Client: The target is a response regulator from a Rhodocyclaceae bacterium. The site mixes small, nonpolar helix side chains with loops offering bare backbone and both charges. How can an antibody Fv satisfy both?

Target: METLPSSAADRRSTGVRSVLLVDNASVLPGLTRLISGEAPRLRLAGATECTVQALGIAAAQCPDVIVADVFRPGRDGLAALAQLLQAGRPVVVLTCSDDATTRALALGAGAHSLVSKLSPACELLAAIDAAGC

Starting Fv: VH: DVQLQESGPSLVKPSQTLSLTCSVTGDSIINKIWSWIRKFPGNRLEYMGFVLNDENKTYNPSLKSRISITRDTSKNQYYLDLNSVTTEDTATYYCANGATNYWGQGTLVTVSA VL: DIVLTQSPATLSVTPGNSVSLSCRASQSVYRSLHWYQQKSHESPRLLIKYASTLESGIPSRFSGSGSGTDFTLSINSVETEDFGMYFCQQRRRNPLTFGGGTKLEIK

Consultant: It needs close fit and well-placed hydrogen bonds. All structures and binding changes here are computed, not measured. H: and L: mark the antibody's heavy and light chains, each numbered sequentially; unprefixed residues are the target's.

Client: H:N31 touches V52 and makes a backbone hydrogen bond to Q83. L:Y50 lies against G88, R89 and P90, bonding to backbone there. How do H:N31L and L:Y50D alter recognition?

Consultant: Predicted recognition worsens greatly, with no reliable placement on the target. Aspartate probably cannot replace the ring's broad contact, though either substitution could be responsible.

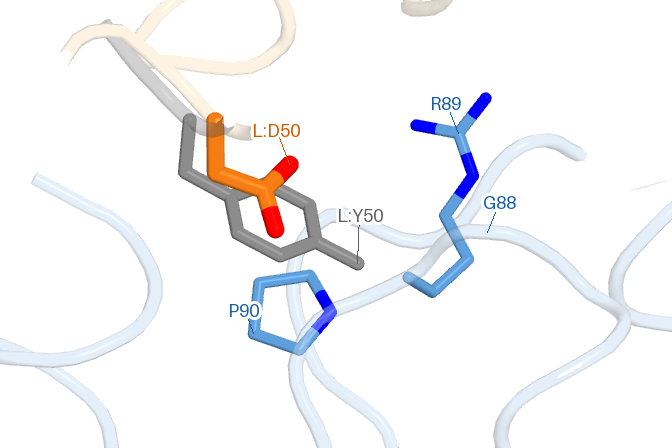
L:Y50D overlaid on the starting pose near G88, R89 and P90, with the old side chain gray, the new orange and the target blue. Throughout, dashed lines are the polar contacts of just the one model drawn; the text follows the consensus of the predictions, so the two can differ.

Client: L:N94 touches C62 and bonds to the A59 and A60 backbone. Is L:N94A with L:Y50W a gain-of-affinity pair?

Consultant: No, predicted affinity falls sharply, and the binding geometry is uncertain. Losing the amide and the hydroxyl may cost hydrogen bonds.

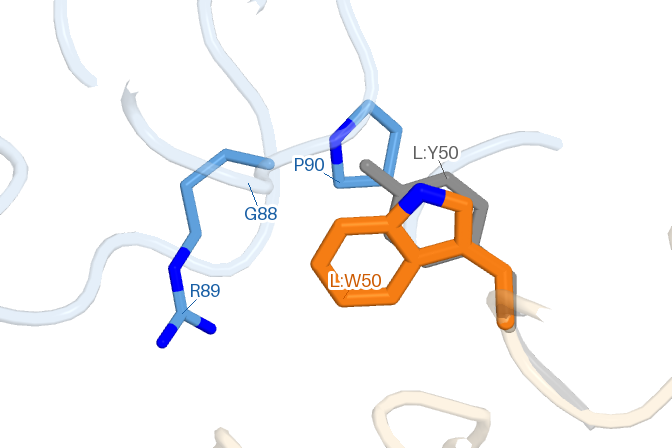
L:Y50W overlaid on the starting pose near G88, R89 and P90.

Client: H:L52 touches L55, while L:Y30 touches R17 and bonds to the G15 backbone. What happens with H:L52K and L:Y30D?

Consultant: Binding is predicted to deteriorate badly, without a dependable pose. Lysine may suit nonpolar L55 poorly, and aspartate may be repelled by D64.

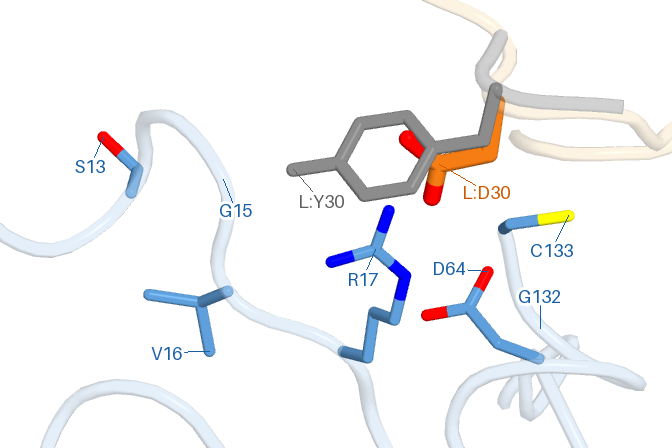
L:Y30D overlaid on the starting pose near G15, R17 and D64.

Client: H:F50 rests on A59. L:R91 makes a backbone hydrogen bond to R89, despite their like charges. How do H:F50I and L:R91W alter recognition?

Consultant: Modelled recognition is far worse, and no placement is convincing. Any relief from repulsion is apparently outweighed, perhaps by poor fit.

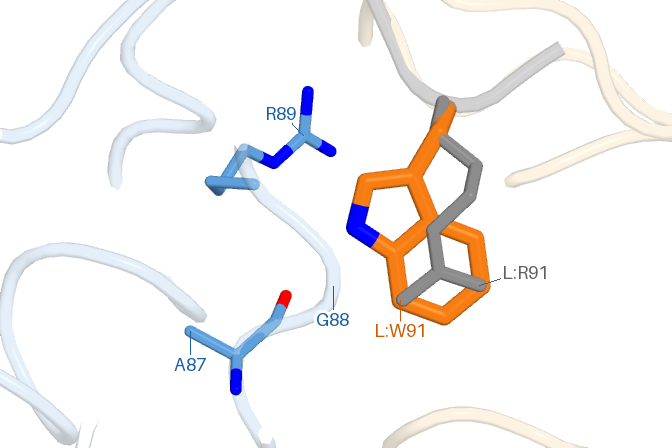
L:R91W overlaid on the starting pose near A87, G88 and R89.

Client: H:I33 contacts L55, and H:G98 grazes Q86. Do H:I33K and H:G98F gain affinity?

Consultant: No, predicted affinity drops steeply, leaving the pose unresolved. Added charge or bulk could be responsible.

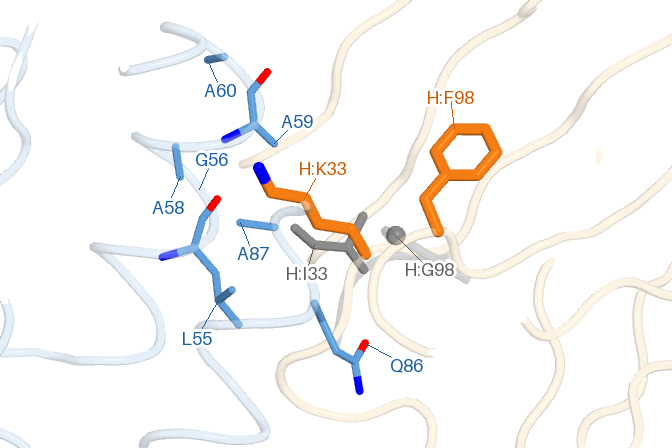
H:I33K and H:G98F overlaid on the starting pose near L55, A59, Q86 and A87.

Client: What happens when H:I33K instead accompanies L:Y30S, replacing the ring beside G15 and R17?

Consultant: Computed binding deteriorates greatly, with no trustworthy geometry. The recurring lysine is suspect, but serine may also be too short. The starting Fv remains the working design.

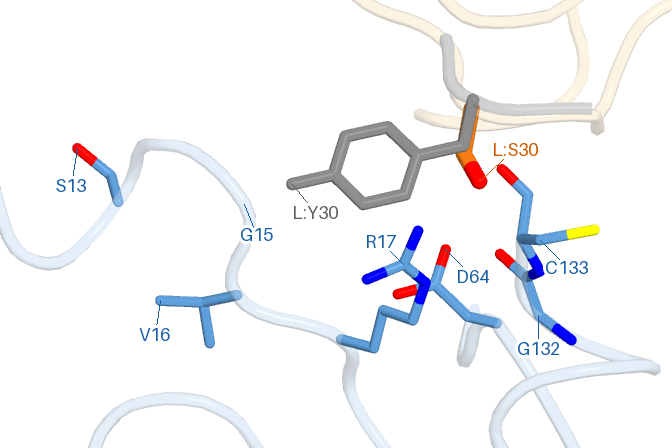
L:Y30S overlaid on the starting pose near G15, V16 and R17.

Client: How does H:G98F alone, at the glycine beside Q86, alter recognition?

Consultant: Predicted recognition improves greatly, making this the working design. The ring reaches A59 and A87, plausibly filling space beside their methyl groups. The pose shifts: H:A99 loses its contact and backbone bond with Q86, and L:Y30 leaves R17. This implicates H:I33K in the earlier pairing.

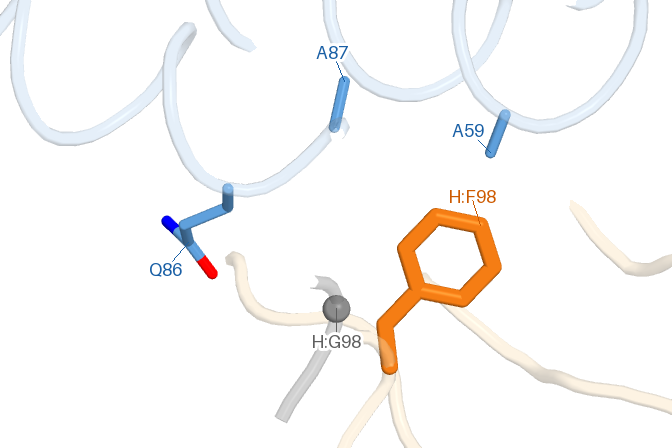
H:G98F near A59, Q86 and A87.

Client: H:I33 starts out against L55, and H:N56 touches G56. Do H:I33R and H:N56H gain affinity?

Consultant: No, predicted affinity is far lower, with no credible pose. As with lysine, a charge on this nonpolar patch seems costly, although histidine may contribute.

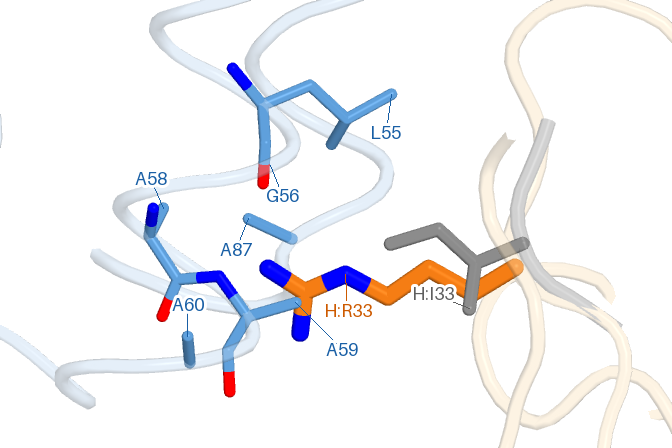
H:I33R overlaid on the working design's pose near L55 and A59.

Client: H:L52 touches L55, and L:S32 skims R89 and C133. What happens with H:L52V and L:S32N?

Consultant: Binding is predicted to deteriorate. Valine still reaches L55, asparagine only brushes R89, and H:N31 loses V52. The shorter valine may loosen the fit along the helix.

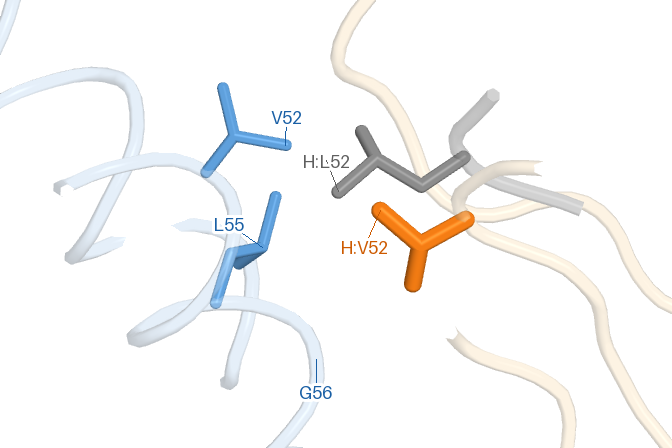
H:L52V near V52, L55 and G56.

Client: H:N56 touches G56, and L:Y30 now only grazes T14, V16 and C133. How do H:N56F and L:Y30R alter recognition?

Consultant: Predicted recognition improves, and both enter the working design. Phenylalanine covers Q53, G56 and I57, where glycine presumably leaves room for a ring. Arginine forms a salt bridge with D64 and bonds to the V16 and G132 backbone, despite lying against positive R17. Either or both could explain the gain.

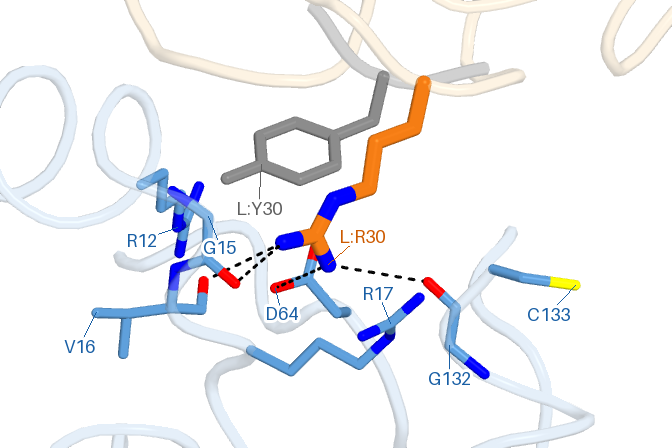
L:Y30R near V16, R17, D64 and G132.

Client: H:F98 touches A59 and A87, while H:N101 has no lasting contact. Do H:F98G and H:N101Q gain affinity?

Consultant: No, predicted affinity is about unchanged, so neither is kept. Glycine only grazes Q86, and glutamine makes no stable contact. However, H:A99 regains its contact and backbone bond with Q86, and L:S32 bonds to R89, possibly offsetting the lost ring.

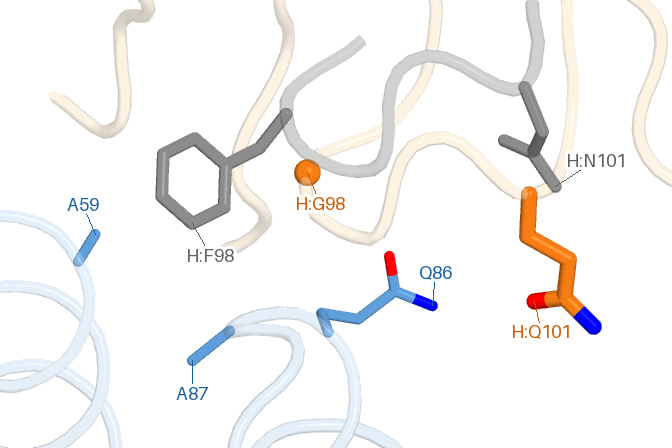
H:F98G and H:N101Q, with A59, Q86 and A87.

Client: L:R91 has its backbone bond to R89. What happens with L:R91E?

Consultant: Predicted binding deteriorates sharply. That bond survives, while L:R30 loses contact with R17. An acid near R89 looks attractive on paper, and these contacts do not explain so large a loss.

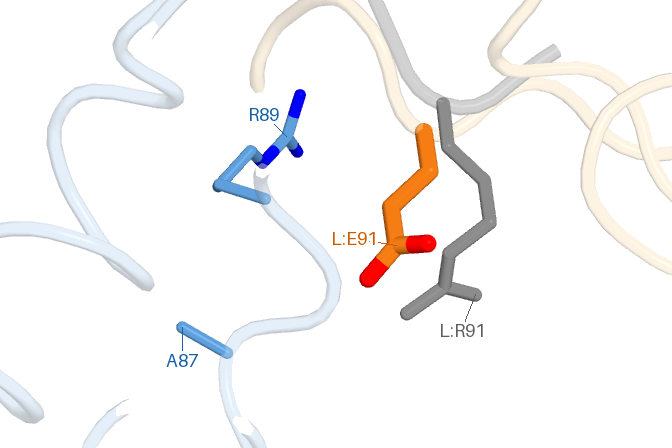
L:R91E near A87 and R89.

Client: H:T58 brushes A60. How does H:T58F alter recognition when H:F98G removes the ring from A59 and A87?

Consultant: Modelled recognition improves, and both join the working design. H:A99 recovers its hold on Q86 and H:I33 gains A59, while H:K32 loses Q86 and L:R30 loses R17 and its G132 bond. Since restoring glycine alongside H:N101Q changes little, H:F58 may be helping. It has no persistent target contact, so any effect is presumably indirect.

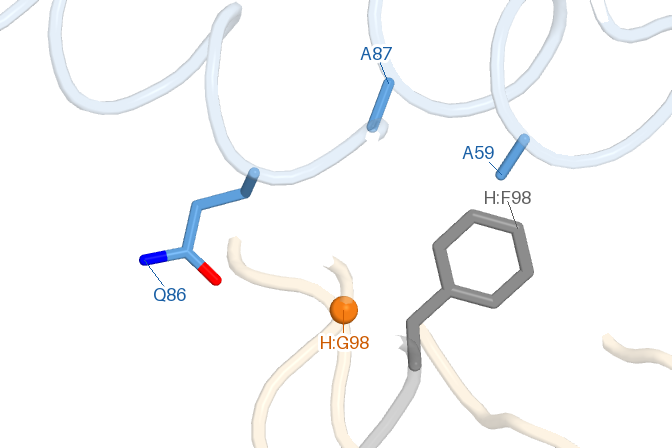
H:F98G near A59, Q86 and A87.

Client: L:S32 now bonds to R89 and the C133 backbone. L:R91 bonds to the A87 and G88 backbone as well as to R89. Do L:S32M and L:R91M gain affinity?

Consultant: No, predicted affinity falls. L:M32 touches R89 and P90, and L:M91 keeps only the backbone bond to R89. H:A99 and L:R31 lose bonds to Q86 and G132 respectively, which H:I33 and L:R30 pick up. Methionine's nonpolar contact probably cannot repay the lost side-chain hydrogen bonds.

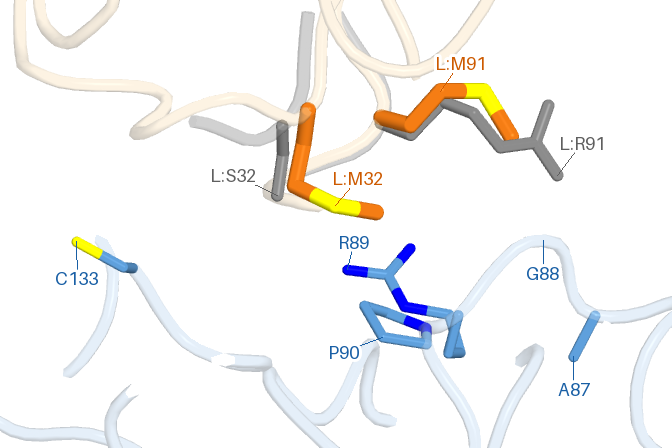
L:R91M and L:S32M near A87, G88, R89, P90 and C133.

Client: H:N97 and H:G98 both skim Q86. What happens with H:N97L and H:G98S?

Consultant: Binding is expected to deteriorate greatly. Leucine remains peripheral, and serine and H:K32 touch Q86, but H:A99 loses its hold there and L:S32 its C133 bond. Perhaps serine displaces the loop without supplying phenylalanine's compensating surface, though leucine could also be responsible.

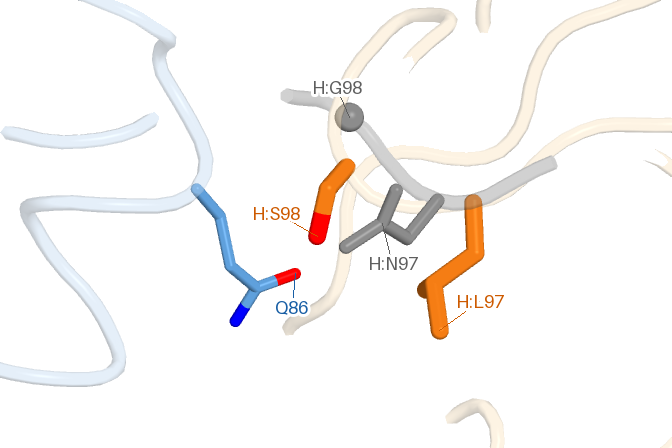
H:G98S and H:N97L near Q86.

Client: Which design is best overall?

Consultant: The one carrying H:N56F, H:T58F and L:Y30R, with H:G98 restored. Its predicted binding is far better than the start's, and its interface is confidently modelled.

Final Fv: VH: DVQLQESGPSLVKPSQTLSLTCSVTGDSIINKIWSWIRKFPGNRLEYMGFVLNDEFKFYNPSLKSRISITRDTSKNQYYLDLNSVTTEDTATYYCANGATNYWGQGTLVTVSA VL: DIVLTQSPATLSVTPGNSVSLSCRASQSVRRSLHWYQQKSHESPRLLIKYASTLESGIPSRFSGSGSGTDFTLSINSVETEDFGMYFCQQRRRNPLTFGGGTKLEIK

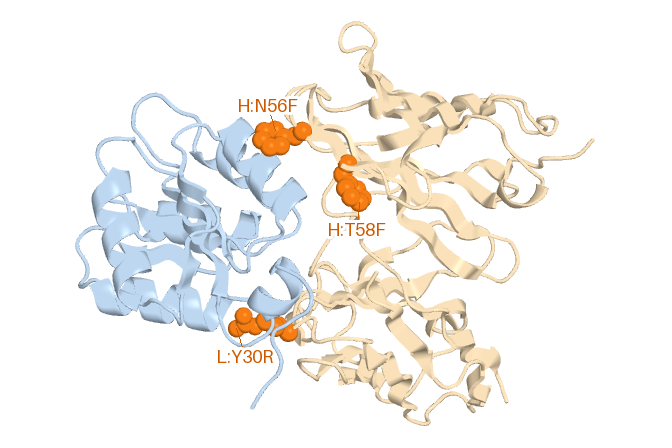
The final complex, with the target pale blue, the binder pale orange and side chains differing from the start as orange spheres.

Client: What does this target want from a binder?

Consultant: The predictions favor nonpolar side chains along the helix from V52 to A59: H:I33, H:F50, H:L52 and H:F56. They also favor H:F58, for unclear reasons. Glycine at H:98 lets H:A99 bond to Q86, while phenylalanine there offers an alternative fit.

The light chain supplies hydrogen-bond donors: L:R30 and L:R92 pair with D64, L:S32 engages R89 and C133, and L:R31, L:Y50, L:R91 and L:N94 bond to target backbone.

The clearest things to avoid are positive charge at H:33 and glutamate at L:91. Paired substitutions also argue, less firmly, against shortening or charging H:L52, replacing L:Y50, putting serine at H:98, or trading the light chain's donors for nonpolar side chains.